Substitutions in a nanobody against a grass autophagy-related protein

The target was an autophagy-related protein from Poaceae: MAKTSSFKLEHPLEKRQSEANRIREKYPDRIPVIVEKAERSDIPDIDKKKYLVPADLTVGQFVYVVRKRIKLSAEKAIFIFVKNTLPPTAALMSSIYEENKDEDGFLYMTYSGENTFGVL

The starting nanobody, numbered sequentially along its chain, was: EVQLVESGGGVVQPGRSLRLSCAASGFAFSIYYMHWVRQAPGKGLEWIGNIKLSGSTKYNPSLKSLVTISRDDSTNTLYLQMNSLRAEDTAIYYCAREAFGSDYDKGFDYWGKGTLVTVSS

A model of the two together, with the target as the first chain:
């Protein structure tokens, strides 16, 4: 069963669309991203879900940002998924955004300590 | 601790060129957009331009032909090249870091102390 983002549950579509449009108009070189923890992962929670990231940041660089934000130890693994798939670490956030943005205009990403997303 | 330290300012004659440097430390320089801003005596702040992670730049239209911004991520250094300097380019020149992540509404979250450029014959 697909999980619904808690950000989507907490905020009506009209408000999410309005916010994403405002961000894209004001900051055209930035990507609005929602980052959420995968259910049942023992990895630390992130304190904020909404990120405005440089469009020319790579996925690998963004993984580094998320690690620092959740204060993850260097020896522990983290995986960041888009639509249940691991994006290439060398891909630009702008490319991932254009291919995967939600109807509301946000890019949704899920992080986990395990590379088993979507099993079963 | 985040630090930005500008250098390369001084007194120069009109028509000359000058290159300013901004040394960054205490943060991952390569993942931040960086800006140059100046303040002439008795005036407000004037945005000069920015540089993205790719090296792509944008400039204040009034300054576009006179300035070039570059970055060297291997040395954590931001540069401003200024050409054909005029008396009205006399100002304190600042480098500034654009806020990142959840702080996107803060604009510039760290500034250097500035370097003075005086254009005088």
């Amino acid at each position: 069963m697909a999980k619904t983002s808690s950000f989507k549950l907490e905020h009506p579509l009209e408000k999410r669309q309005s916010e994403a449009n405002r961000i894209r108009e004001k900051y055209p070189d930035r990507i609005p991203v929602i980052v959420e923890k995968a259910e049942r992962s023992d990895i630390p929670d992130i304190d904020k879900k909404k990120y405005l990231v440089p469009a020319d940041l790579t996925v690998g660089q963004f993984v580094y940002v998320v690690r620092k934000r959740i204060k993850l130890s260097a020896e522990k693994a983290i995986f960041i998924f888009v639509k249940n798939t691991l994006p290439p670490t060398a891909a630009l956030m702008s490319s991932i955004y254009e291919e995967n943005k939600d109807e509301d205009g946000f890019l949704y990403m899920t992080y986990s300590g395990e590379n088993t997303f979507g099993v079963l | 601790e985040v630090q930005l330290v500008e250098s390369g300012g001084g007194v120069v004659q009109p028509g000359r060129s000058l290159r300013l440097s901004c040394a960054a430390s205490g943060f991952a320089f390569s993942i931040y957009y960086m800006h140059w801003v100046r303040q002439a005596p008795g005036k407000g702040l004037e945005w000069i331009g920015n540089i993205k992670l790719s090296g792509s730049t944008k400039y204040n239209p009034s300054l576009k032909s006179l300035v070039t911004i570059s970055r060297d991520d291997s040395t954590n250094t931001l540069y401003l090249q200024m050409n054909s300097l005029r008396a009205e380019d006399t100002a304190i020149y600042y480098c500034a870091r654009e806020a990142f992540g959840s702080d996107y509404d803060k604009g510039f979250d760290y500034w250097g102390k500035g370097t003075l450029v005086t254009v005088s014959s």

Every structure and outcome here came from a model's prediction of the interface, and none was checked by experiment.

The first step combined Y33H in the binder's CDR1 loop with F100P and S102I in CDR3, and predicted affinity was far lower. Y33 had hydrogen-bonded to target D56 and the backbone of D29 and A55. F100 had rested on the target's hydrophobic V53, P54, L57 and V65, and S102 had hydrogen-bonded to its R69. The variant could not be placed reliably. Histidine may have fallen short or proline distorted the loop, but their effects could not be separated.

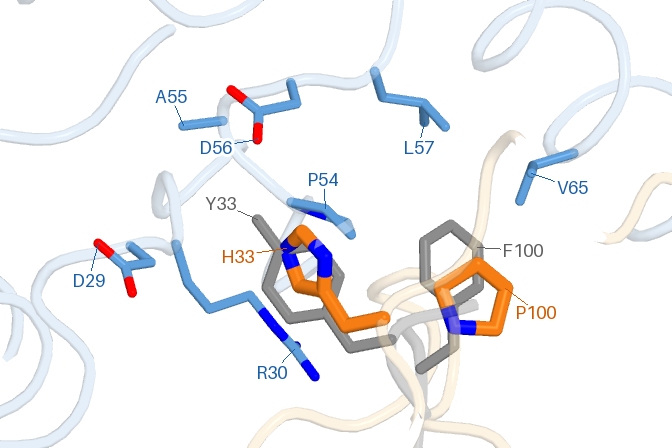
Y33H and F100P near target D29, P54, D56 and V65, with old side chains in gray, new ones in orange and target residues in blue. In every panel, a dashed line is a polar contact in that particular model; the text counts only contacts that most of the models share.

Next came K52Y in CDR2, which ranked about level with the start. Lysine had formed a salt bridge with target D29, and tyrosine offered a hydrogen bond instead, while binder S54 lost a hydrogen bond to target D56. A positive charge seemed dispensable here, but the starting design stayed.

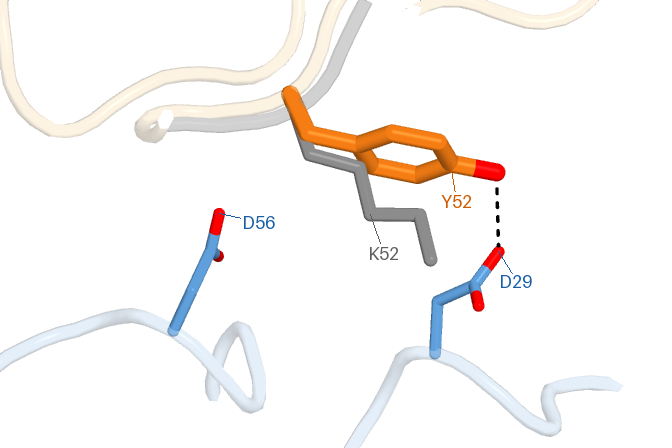
K52Y beside target D29 and D56.

The third step made S54Y in CDR2 with S102V and Y104W in CDR3, and was predicted to improve binding. Y104 had touched target I23, K50 and L52. The larger tryptophan gave up a backbone hydrogen bond to target Y27, but also reached P32, I34, Y51 and F106 and hydrogen-bonded to E19, apparently filling a hydrophobic pocket between helix and strands.

V102 traded serine's hydrogen bond to target R69 for packing against that residue and Y51, while still touching K48. Y54 lay against target D56, to which serine had hydrogen-bonded, and formed a hydrogen bond with Q61. Elsewhere, binder F100 reached target F62, binder D103 gained a salt bridge to target K48, and binder L53 lost contact with target P54. No single substitution could take the credit, and all three were carried forward.

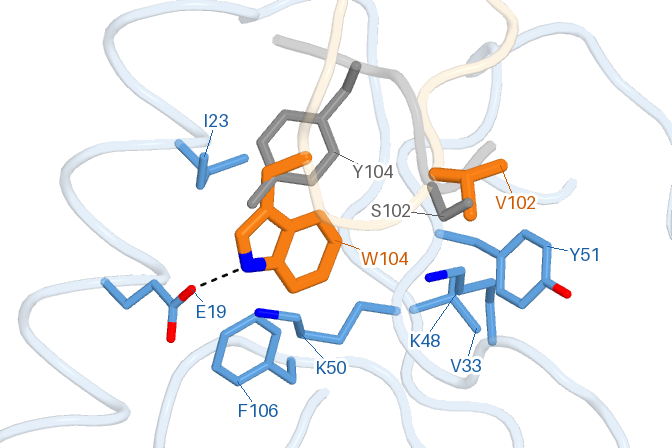
Y104W and S102V among target E19, I23, K48, K50, Y51 and F106.

I31M in CDR1, together with V102F and D103F in CDR3, ranked far below the best design so far. I31 had touched target L57 and Q61, while V102 and D103 both met target K48, the aspartate through a salt bridge. No dependable complex emerged. Adjacent phenylalanines may have crowded this basic surface while removing a complementary charge, though the methionine could also have contributed.

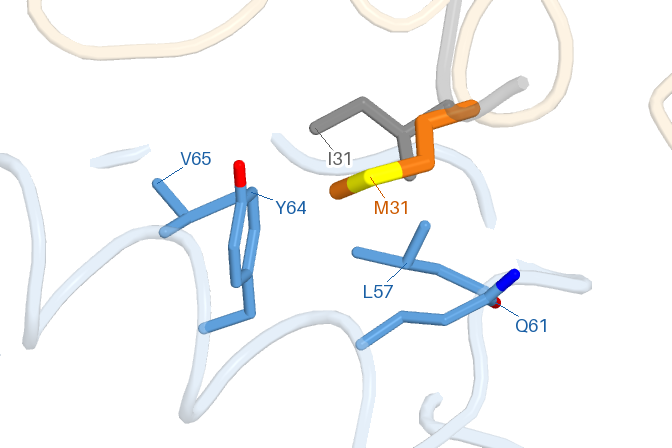
I31M near target L57, Q61, Y64 and V65.

With Y54H in CDR2 and E98D and G101L in CDR3, predicted affinity was lower. H54 stayed against target D56 without the hydrogen bond to Q61, and D98 retained the salt bridge to target R30. G101 had made a main-chain hydrogen bond with target L52, whereas leucine leaned on target Y51, V65 and R69. Binder F100 took over that bond but left target L57 and F62, and binder V102 left target Y51. The loop seemed to have shifted, perhaps to accommodate leucine, and the set was dropped.

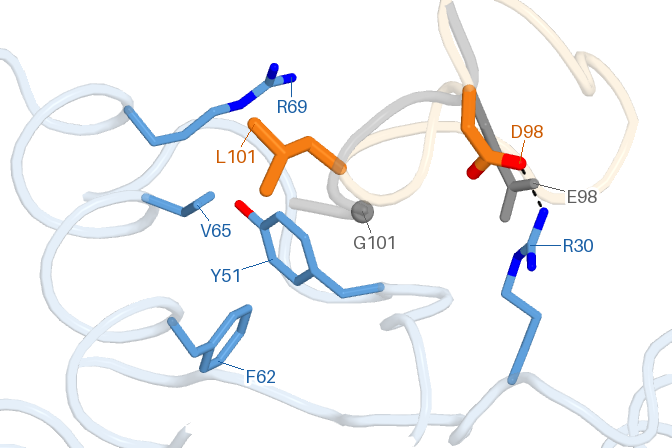
G101L and E98D near target R30, Y51, V65 and R69, with the old binder laid onto the new pose.

F100M in CDR3 left predicted affinity essentially unchanged. Methionine preserved a backbone hydrogen bond to target R30 and contact with P54 and V65, but no longer reached the target's Y51, V53, L57 or F62. The contacts did not explain why this cost so little, although a flexible hydrophobic chain may have been an adequate stand-in. Phenylalanine was retained.

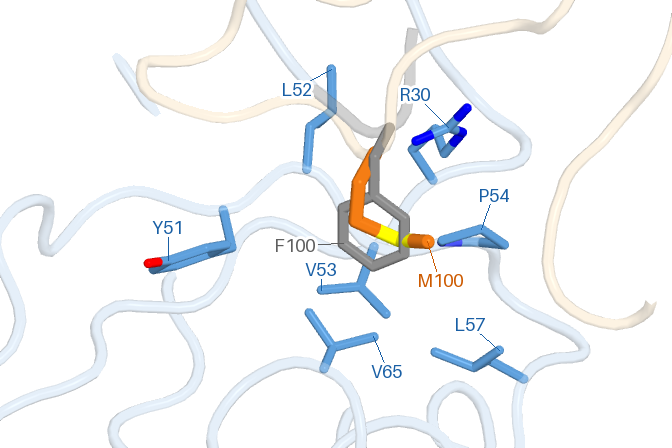
F100M against target R30, Y51, V53, P54, L57 and V65.

The seventh step joined L53R in CDR2 to G101L and K106W in CDR3, and was predicted to impair binding severely. L53 had lain against target D56 and L57, and G101 had paired with the backbone of target L52. K106 had touched target Y27, R30 and L52, with its positive charge near the arginine's. The new arrangement was too uncertain to read, though added bulk at any of these sites was a plausible cause.

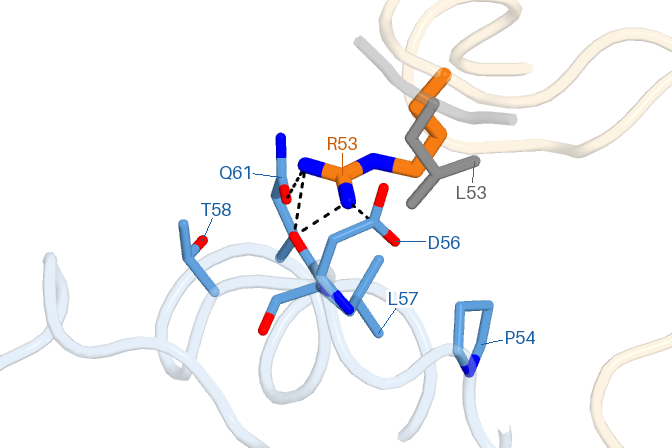
L53R beside target P54, D56, L57, T58 and Q61.

W104Q, alone in CDR3, ranked far lower. Tryptophan had occupied the pocket lined by target I23, P32, I34, L52 and F106, and with glutamine no convincing binding mode was found. Glutamine can donate hydrogen bonds too, so the missing property was probably the ring's broad hydrophobic surface.

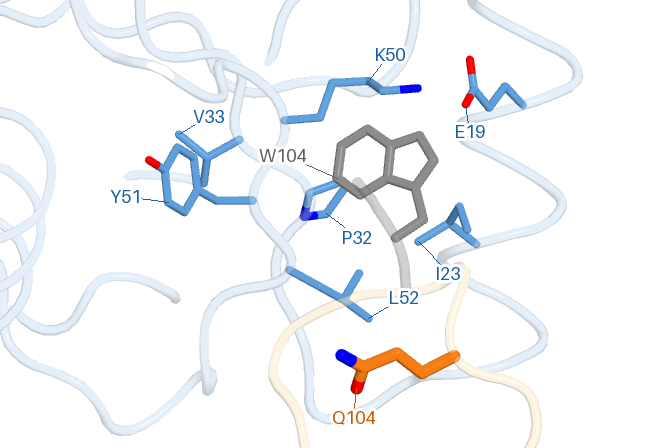
W104Q near target E19, I23, P32 and L52, with the variant laid onto the earlier design's pose.

E98D was then made by itself, and predicted affinity fell sharply. This CDR3 glutamate had formed a salt bridge with target R30, and the variant had no trustworthy placement. Aspartate keeps the charge on a shorter chain, so reach may have mattered. Yet D98 had made that bridge in the fifth step, with a milder overall loss, and the contacts did not explain the difference.

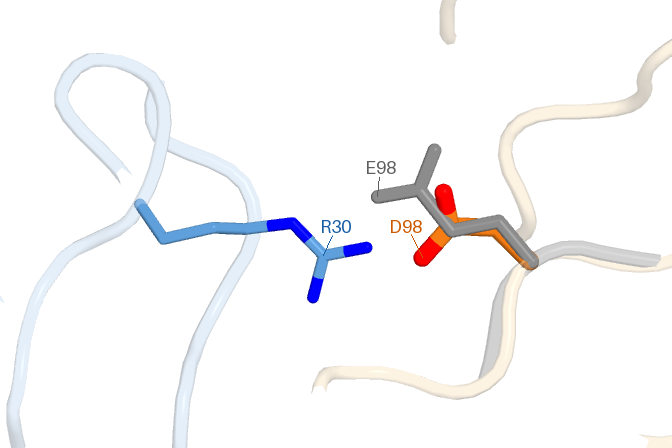
E98D beside target R30, with the variant laid onto the earlier design's pose.

The tenth step, D103E in CDR3, ranked higher. Like aspartate, glutamate lay against target K48 and K50 and paired its main chain with that of K50. Its salt bridge, however, moved from K48 to K50, and it added a hydrogen bond to the K50 backbone. The extra methylene probably let the same charge settle in a more favorable spot. E103 became part of the best design so far.

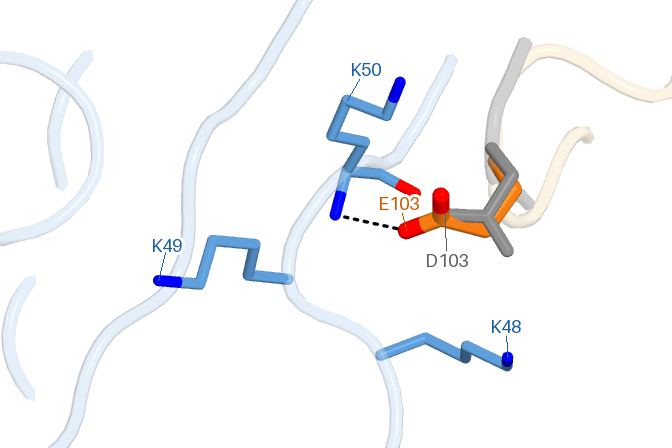
D103E alongside target K48, K49 and K50.

S30T and Y33A in CDR1, with E98M in CDR3, gave much lower predicted affinity. S30 had only grazed target Q61, but Y33 had hydrogen-bonded to target D29, A55 and D56, and E98 had paired with target R30. The complex could not be modelled with confidence. Losing the tyrosine's side chain and the glutamate's charge seemed the likelier causes, though neither loss was tested alone.

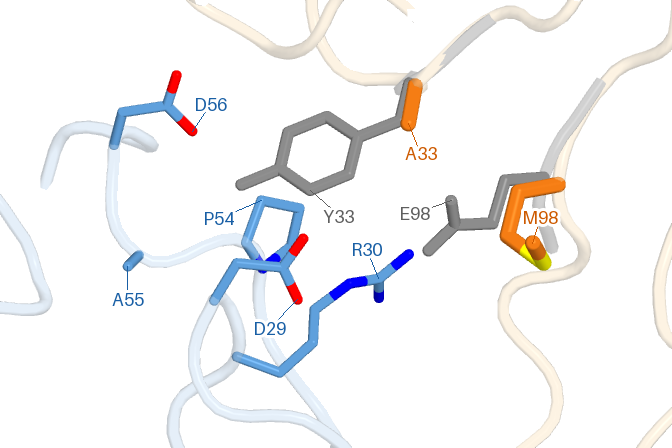
Y33A and E98M near target D29, R30, A55 and D56, with the variant laid onto the earlier design's pose.

L53H in CDR2 was predicted to weaken binding greatly. Leucine had nestled against target D56 and L57 while its backbone hydrogen-bonded to D56. No reliable contacts could be read for histidine, but its flat, more polar ring may have fitted poorly in a space suited to an aliphatic chain.

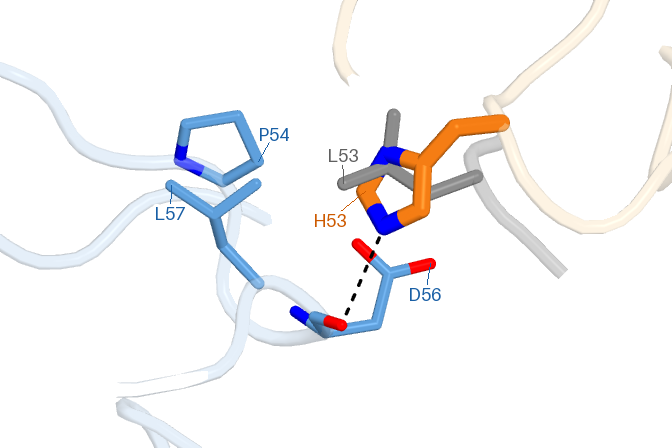
L53H next to target P54, D56 and L57.

The thirteenth step put F100S, V102I and W104F into CDR3, and the design ranked far lower. F100 had covered the target patch around V53 and V65, V102 had met target K48, Y51 and R69, and W104 had filled the pocket by target I23. The variant's position was uncertain. Serine removed a hydrophobic ring, and phenylalanine lacked tryptophan's hydrogen bond donor for target E19, so several losses may have combined.

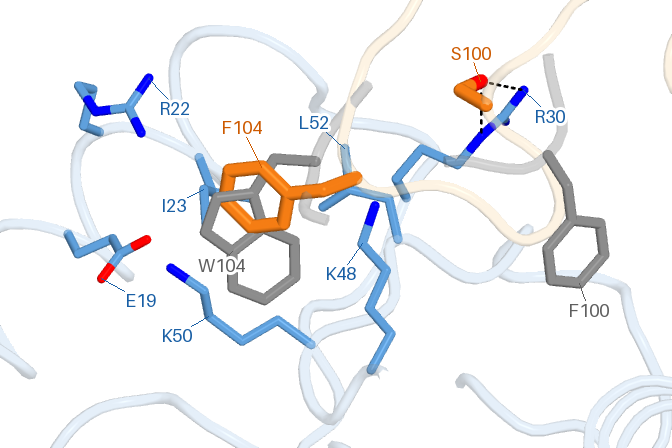
W104F and F100S among target E19, I23, R30, K50 and L52.

F100S on its own lowered predicted affinity steeply. The ring had contacted target Y51, V53, P54, L57, F62 and V65, and with serine no credible complex formed. Since methionine had been tolerated, this position appeared to need a sizeable hydrophobic side chain, though not necessarily an aromatic one.

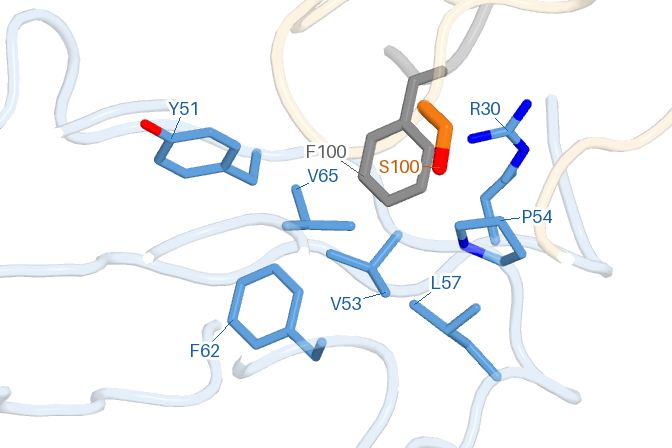
F100S facing target Y51, V53, P54, L57, F62 and V65.

K106T in CDR3 made predicted affinity far higher. Threonine kept lysine's contacts with target R30 and L52 and gave up Y27, while binder L53 regained its contact with target P54. Removing a positive charge near target R30 plausibly relieved repulsion, although a better fit for the shorter chain could also have helped. T106 was carried forward.

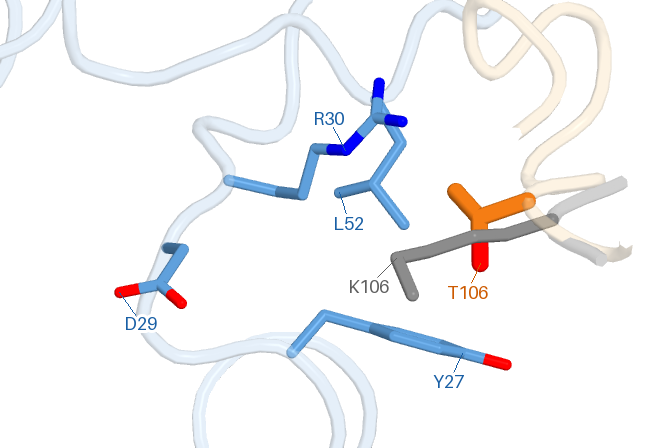
K106T near target Y27, D29, R30 and L52.

L53Y in CDR2, with F100L and V102E in CDR3, ranked far below the best design so far. Binder L53 and F100 had both touched target P54 and L57, and V102 had sat against target K48, Y51 and R69. Glutamate might have seemed a match for those basic neighbors, but it replaced nonpolar packing while the other substitutions reshaped hydrophobic contacts. Without a dependable structure, the cause remained open.

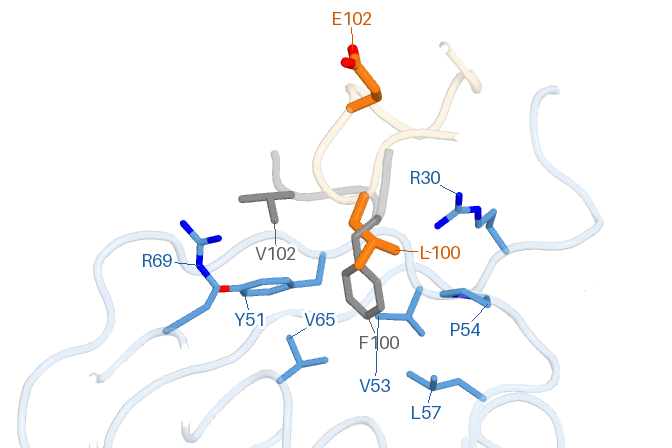
F100L and V102E near target Y51, P54, L57, V65 and R69, with the variant laid onto the earlier design's pose.

The best design overall carried S54Y, S102V, D103E, Y104W and K106T. It ranked far above the start, and its interface was predicted with confidence.

Its sequence was: EVQLVESGGGVVQPGRSLRLSCAASGFAFSIYYMHWVRQAPGKGLEWIGNIKLYGSTKYNPSLKSLVTISRDDSTNTLYLQMNSLRAEDTAIYYCAREAFGVEWDTGFDYWGKGTLVTVSS

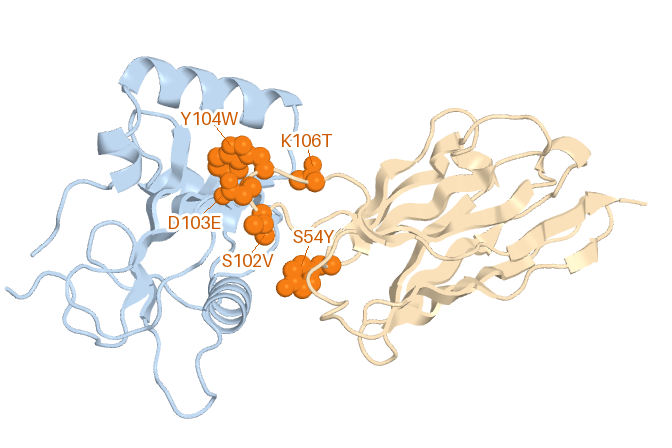
The final complex, with the target in pale blue, the binder in pale orange and side chains that differ from the start as orange spheres.

The predictions favored a binder whose CDR3 covered two hydrophobic sites, with tryptophan at 104 in the target pocket around I23, P32 and F106, and phenylalanine or methionine at 100 on the target patch around P54 and V65. Between them, binder G101 and E103 paired with the backbone of target L52 and K50, with a compact valine at 102. The target's basic residues were best met by glutamates at binder positions 98 and 103 and a small, neutral threonine at 106.

Outside CDR3, the favored design held the target surface around D29, D56 and Q61 through Y33, L53 and Y54, while position 52 accepted lysine or tyrosine. The predictions argued against serine at 100, glutamine at 104, histidine at 53, a shortened acid at 98 and lysine at 106. Extra bulk at 101 or 102 and replacement of Y33 also looked unfavorable, though that evidence came only from combined substitutions.